User: The target is a cytosolic fatty-acid binding proteins domain-containing protein from Euthyneura, possibly just one domain of it.

Target sequence: MDNFYGSWKVQLDKTVGVAEVGKLFGWTEEKQQQISSLDYTLLIEASGDKTRCFLDYGAISLEFFFKLGEPFDYTGADGTQAKCTVVLDGGRLVESYVSDAGPKWQTERALNGSTMTATTTFEGADVKCIQVLVKV

Starting minibinder: GSKVEIEVESPDLLVRFAVEALDGEDIEVDEVEVDGITYLRFRVNGNNTLYFKLVDDTTRIRVRRRR

Structure prediction before any mutation:
């Protein structure tokens, strides 16, 4: 887990797949462009016996805490609510999301030096979103 | 559980969504100031908080509780 601790800055020019996800969910072109240009930092740190995540999107910030392997209630910056479980799997950080009224989705985070690649996939759909973050 | 409807409107941003409180919990809403910047803070539960940055006087936030 310690390798994931730190502040990570998204590299917008390396984000791919937002248009295909937007198609899946019926987003307008305006919303697709807004999401594709969403600049943020992700802070991951230890907080007692939990892990703290803080995502700074600018006008909106999201904070949540979890223990590995323990389901928790997640509310995202867009108001999406799901049950989330986070595990380490082969050195990757794997976040699994289950909501009452939508597809399950998963984000896998892999490290290569000071680079994190976050890949989000959706159950039952042949689309994915890839984001690249660098440690700052 | 109870529902909280949130609308945040400013010249550059219009966001609307609803957040449902978990059974036996209330969503707490207050204002906080950090380093001279005022935020509206939504404590969804003990492990999950959203912050909305109040940029200037033109930002309007409406919070409505429903049963």
């Amino acid at each position: 887990m310690d390798n994931f601790y730190g502040s990570w800055k998204v590299q917008l020019d390396k984000t791919v797949g937002v248009a295909e996800v937007g198609k899946l969910f019926g987003w307008t072109e305006e919303k697709q462009q807004q999401i594709s240009s969403l600049d943020y930092t992700l802070l991951i740190e230890a907080s007692g016996d939990k892990t703290r995540c803080f995502l700074d999107y600018g006008a909106i910030s999201l904070e949540f805490f979890f223990k590995l392997g323990e389901p928790f209630d997640y509310t995202g910056a867009d108001g999406t609510q799901a049950k989330c479980t986070v595990v380490l799997d082969g050195g990757r950080l794997v976040e699994s999301y289950v909501s009452d009224a939508g597809p399950k989705w998963q984000t896998e985070r892999a490290l290569n030096g000071s680079t994190m690649t976050a890949t989000t996939t959706f159950e039952g759909a042949d689309v994915k979103c890839i984001q690249v973050l660098v440690k700052v | 559980g109870s529902k909280v409807e949130i609308e945040v409107e400013s010249p550059d941003l219009l966001v609307r969504f609803a957040v449902e409180a978990l059974d036996g919990e209330d969503i707490e809403v207050d204002e906080v100031e950090v380093d001279g910047i005022t935020y509206l803070r939504f404590r969804v539960n003990g492990n999950n908080t959203l912050y909305f940055k109040l940029v200037d006087d033109t930002t309007r936030i409406r919070v409505r509780r429903r049963r």

How does this design sit?

Reply: Binder strand 4 and the preceding loop pair with a target strand through backbone hydrogen bonds to target Ala59, Ser61, Glu63 and Phe65. Binder helix 1 lies against target Asp73, Thr75, Asp78 and Gly79. All structures and binding outcomes here are computed, not measured.

User: Binder Thr49, in strand 4, pairs its backbone with target Glu63. What does T49V do?

Reply: It is predicted to diminish binding, so the starting design remains the incumbent, the best so far. Valine keeps the pairing, which suggests that threonine's hydroxyl suits the acidic neighbor better than a methyl.

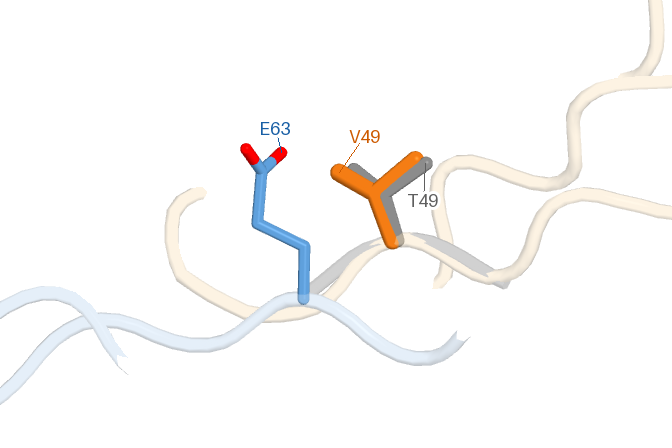
T49V beside target Glu63, with the old side chain gray, the new one orange and target residues blue. Throughout, dashed lines are the polar contacts of just the one model drawn; a bond that most other predictions lack is treated as absent in the text.

User: Binder Glu25, in a loop, has no lasting target contact. What about E25M?

Reply: Predicted binding is stronger, and this becomes the incumbent. Methionine only grazes target Gln81, but binder Leu13 now meets target Gln34, and binder Leu14 meets target Leu38 and Tyr57. Other helix contacts disappear, so the benefit may come from the helix resettling.

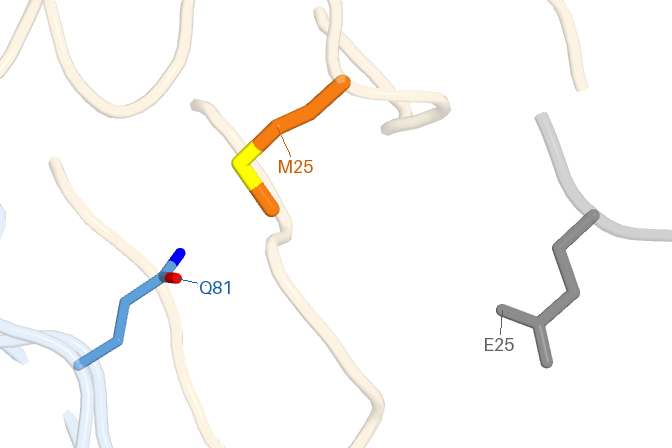
E25M near target Gln81, with the old binder laid onto the new pose.

User: And D23N, at another binder loop residue without a regular partner?

Reply: Predicted binding is essentially unchanged, and the incumbent stays. Asparagine finds no partner either, so this charge seems unimportant.

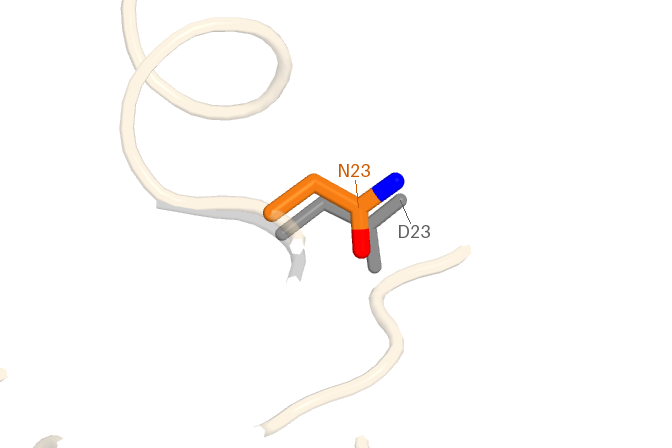
D23N, with no target residue close enough to draw.

User: Binder Asn47, just before strand 4, hydrogen-bonds to target Lys50 and both pairs with and rests against target Phe65. How does N47S fare?

Reply: It underperforms in silico and is dropped. Serine preserves the backbone pairing but loses the other two interactions, probably because it is shorter.

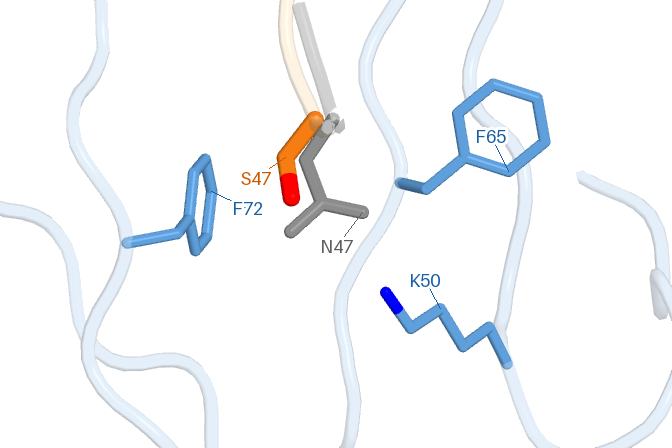
N47S with target Lys50, Phe65 and Phe72.

User: Binder Leu14, in helix 1, nestles among target Leu38, Tyr57, Ile60, Ala77 and Asp78. What happens with L14N?

Reply: Predicted binding is far weaker, so leucine stays. Asparagine merely brushes target Gln34, and neighboring helix residues lose contacts too. A polar amide likely fits this largely hydrophobic patch poorly.

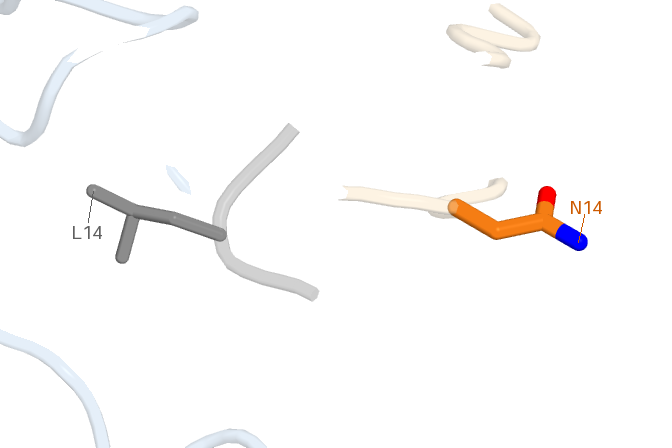
L14N, with the old binder laid onto the new pose and no target residue near enough to draw.

User: Binder Leu50, in strand 4, leans on target Leu62. What about L50K?

Reply: The edit is expected to hurt and is not kept. Lysine still touches target Leu62 and adds a hydrogen bond to the backbone of target Gly76, but that may not repay the cost of partly burying a charge.

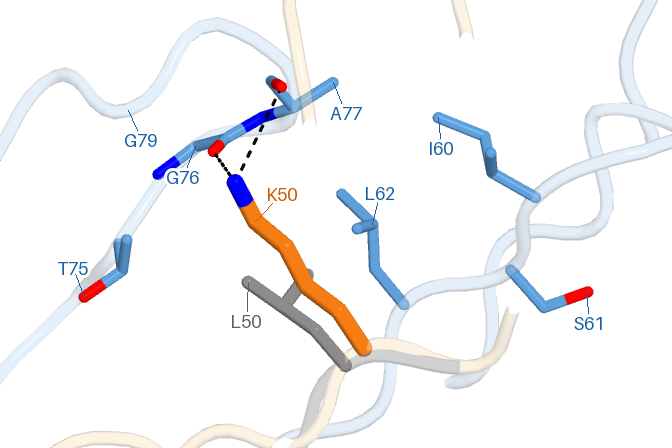
L50K among target Ile60, Leu62, Thr75 and Gly76.

User: Binder Phe17, in helix 1, lies against target Lys31 and Asp78. What does F17E do?

Reply: It is predicted to boost binding and is carried forward. Glutamate stays against target Lys31 and forms a salt bridge with it. Binder Arg16 also bridges to target Glu30, and binder Asp12 hydrogen-bonds to target Gln34. Matching the target helix's charges is the likely benefit.

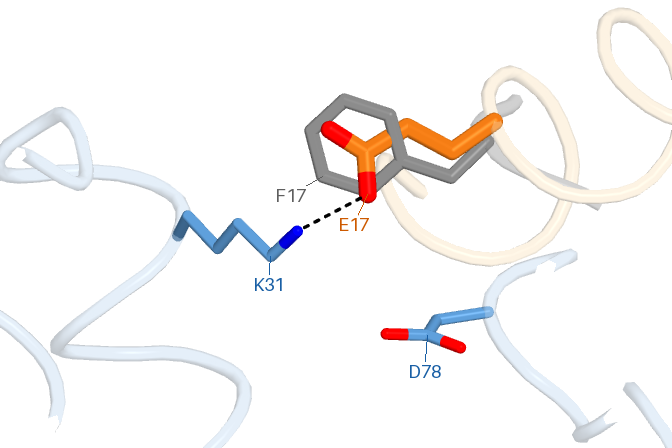
F17E with target Lys31 and Asp78.

User: In the binder, Val15 touches target Ile60, Arg16 bridges to target Glu30, Ala18 skims target Ile60 and the loop around Ala77, and Leu50 meets target Leu62. How does V15N/R16N/A18L/L50T fare?

Reply: It underperforms by a wide margin in silico, and the incumbent holds. Binder Asn15 and Thr50 keep their partners, and binder Leu18 presses on target Ile60 and Ala77, but the bridge from position 16 vanishes. That loss and added polarity against hydrophobic residues may both matter, though no edit is isolated.

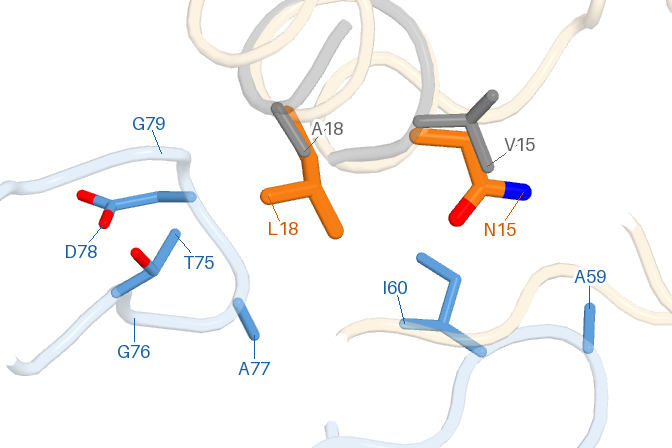
A18L and V15N near target Ala59, Ile60, Ala77 and Asp78.

User: Binder Leu14 now contacts target Gln34, Ile35, Leu38 and Asp78. Binder Ala21 touches target Gly79, binder Asn47 engages target Lys50 and Phe65, and binder Phe52 covers target Ile60. What about L14M/A21L/N47V/F52D?

Reply: Predicted binding is much weaker, and the design is set aside. No reliable pose emerges, so contacts cannot explain the result. Aspartate beside hydrophobic target Ile60 is one possible cause.

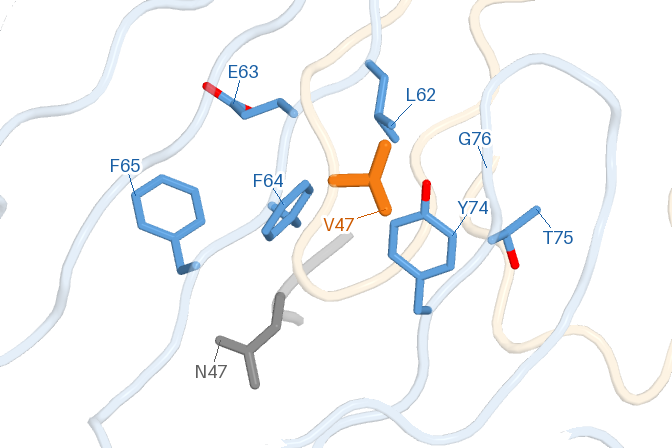
N47V laid onto the earlier design's pose, near target Glu63, Phe64, Phe65 and Thr75.

User: Binder Asp23 still lacks a steady partner. What does D23N do in this incumbent?

Reply: Again the prediction hardly moves, and aspartate stays. Asparagine remains off the interface, and a new contact between binder Leu50 and target Thr75 brings no evident benefit.

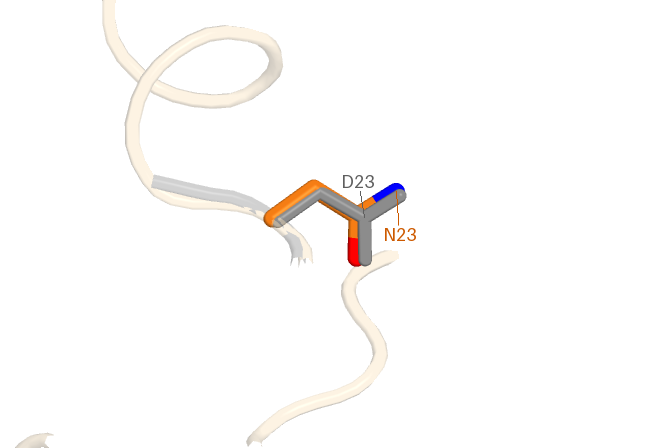
D23N, with no target residue within drawing range.

User: Binder Val19 and Gly46 have no stable contacts, while binder Asn47 engages target Lys50 and Phe65. Binder Asn48 touches target Thr75 and hydrogen-bonds to the target backbone there and at Glu63. How about V19L/G46D/N47S/N48T?

Reply: This design outperforms the incumbent in silico and replaces it. Binder Ser47 keeps the backbone pairing and reaches target Phe72. Binder Thr48 sits against target Phe64 and Thr75 and bonds to the backbone of target Asp73. Binder Leu19 and Asp46 find no partners. Since N47S alone weakens predicted binding in an earlier design, context probably matters, but no single edit can take the credit.

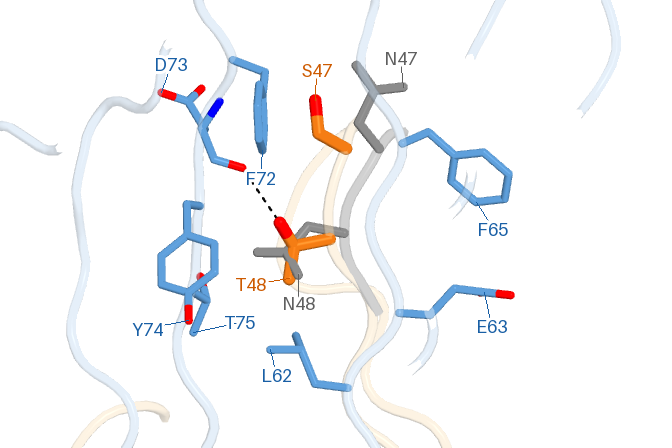
N48T and N47S with target Phe65, Phe72, Asp73 and Thr75.

User: Binder Leu13 touches target Glu30 and Lys31, and binder Glu17 bridges to that lysine while lying near like-charged target Asp78. Binder Thr49 and Lys53 pair with target Glu63 and Ala59, respectively. What does L13I/E17Q/T49N/K53Q do?

Reply: Predicted binding is about level, so the incumbent remains. Binder Ile13 meets target Lys31 and Gln34, binder Gln17 hydrogen-bonds to that lysine, and binder Asn49 adds a bond to target Glu63. Both backbone pairings persist. The new bonds and reduced repulsion may offset the lost salt bridge.

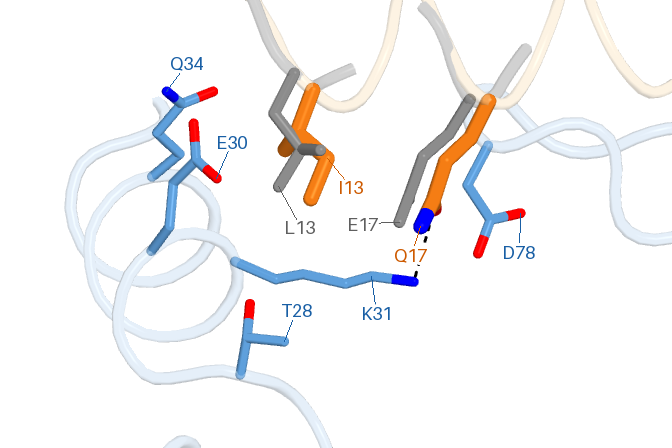
L13I and E17Q with target Glu30, Lys31, Gln34 and Asp78.

User: Binder Leu14 occupies the patch around target Leu38, binder Thr48 contacts target Phe64, Asp73 and Thr75, and binder Thr49 pairs with target Glu63. Binder Tyr51 lies across target Phe54, Ser61 and Glu63. What about L14W/T48N/T49Q/Y51I?

Reply: Together they are predicted to diminish binding, and none is kept. Binder Trp14 spreads onto target Gln34 and Ile35, and binder Gln49 adds a bond to target Glu63. However, binder Asn48 loses target Phe64 and Asp73, and binder Ile51 retains only backbone pairing. The strand's losses plausibly outweigh the gains.

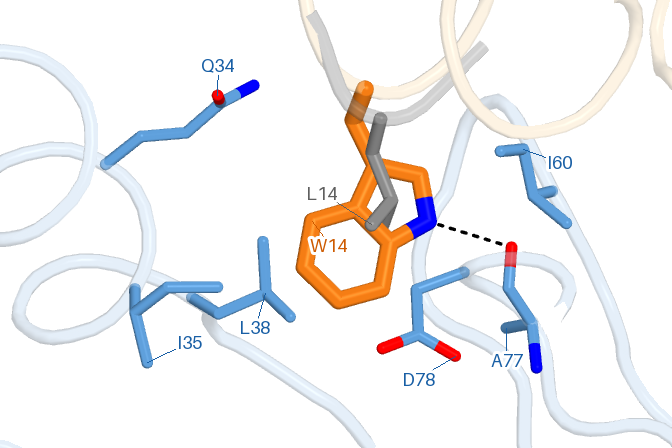
L14W among target Gln34, Ile35, Leu38, Ile60, Ala77 and Asp78.

User: Binder Thr38, in strand 3, makes no sustained target contact. And T38P?

Reply: The design roughly ties in silico, leaving the incumbent in place. Proline can disrupt strands, but here it makes no target contact and appears tolerated.

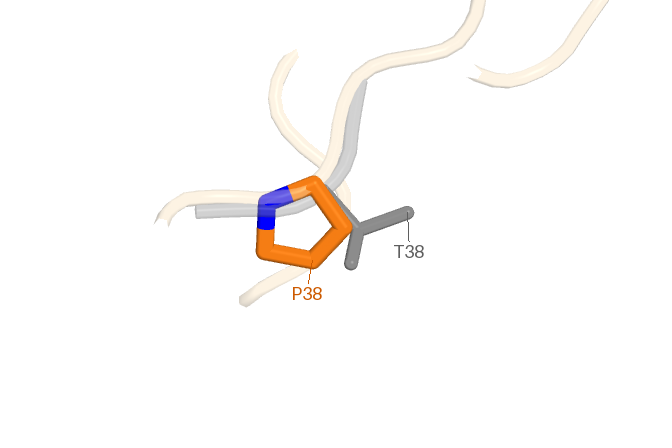
T38P, with no target residue near enough to show.

User: Binder Pro11 has no regular partner, binder Val15 touches target Ile60, binder Val44 touches target Thr75, and binder Ser47 meets target Phe65 and Phe72. How does P11Y/V15L/V44S/S47I fare?

Reply: It is expected to hurt greatly and is discarded. Binder Ile47 preserves its contacts, but binder Tyr11, Leu15 and Ser44 only graze the target, and the bridge to target Glu30 disappears. Losing both valines' close fit may loosen the interface, though the effects cannot be separated.

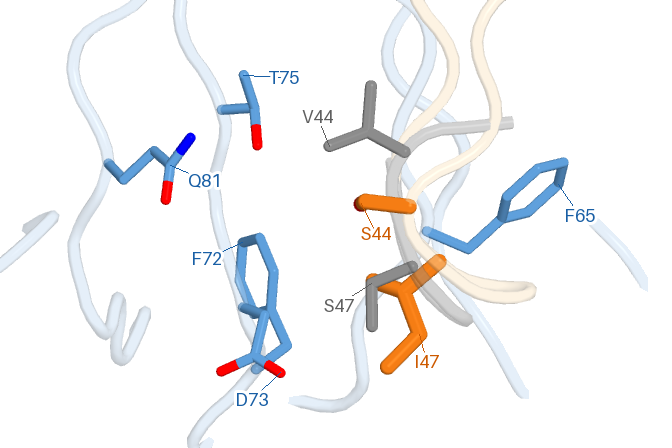
S47I and V44S with target Phe65, Phe72, Asp73 and Thr75.

User: Binder Asp12, just before helix 1, hydrogen-bonds to target Gln34. What does D12N do?

Reply: Predicted binding is much the same, so aspartate is retained. Asparagine only brushes target Gln34 and Ala59, but the backbone of binder Pro11 now bonds to that glutamine, perhaps compensating.

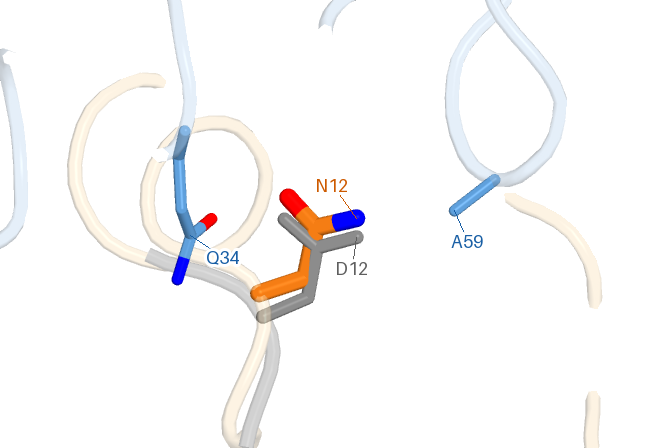
D12N with target Gln34 and Ala59.

User: Which design is best overall?

Reply: The one carrying F17E/V19L/E25M/G46D/N47S/N48T. Its predicted binding is far stronger than the starting design's, and its interface is modelled confidently.

Final sequence: GSKVEIEVESPDLLVREALEALDGMDIEVDEVEVDGITYLRFRVNDSTTLYFKLVDDTTRIRVRRRR

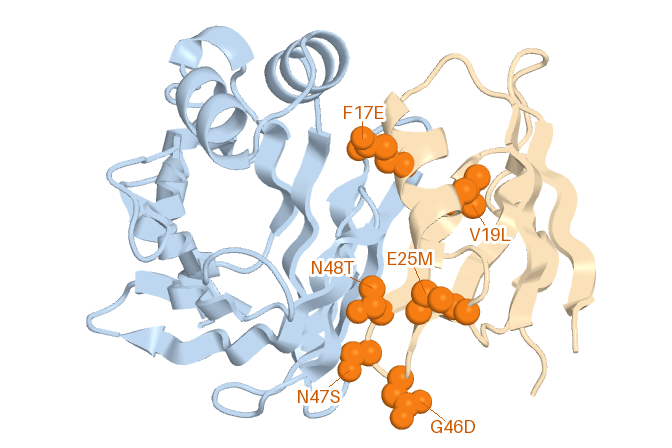
The final complex, with the target pale blue, the binder pale orange and side chains that differ from the start as orange spheres.

User: What does this target want from a binder?

Reply: The predictions favor a strand paired along target Ala59 to Phe65, with hydrophobic binder Leu50 and Phe52 against target Leu62 and Ile60, and aromatic binder Tyr51 over target Phe54. They lean toward a polar side chain at binder position 49. Binder Ser47 and Thr48 are favored as part of a combination, with binder Val44 against target Thr75.

On the binder helix, they favor hydrophobic Leu14 and Val15 at the patch around target Leu38 and Ile60, plus complementary charges at binder positions 16 and 17 facing target Glu30 and Lys31, although glutamine may serve at 17.

They disfavor a small polar residue at binder position 14, a positive charge at 50, valine at 49 and serine alone at 47. Combinations that strip side-chain contacts from binder positions 15, 16, 44 or 51 also fare poorly in silico.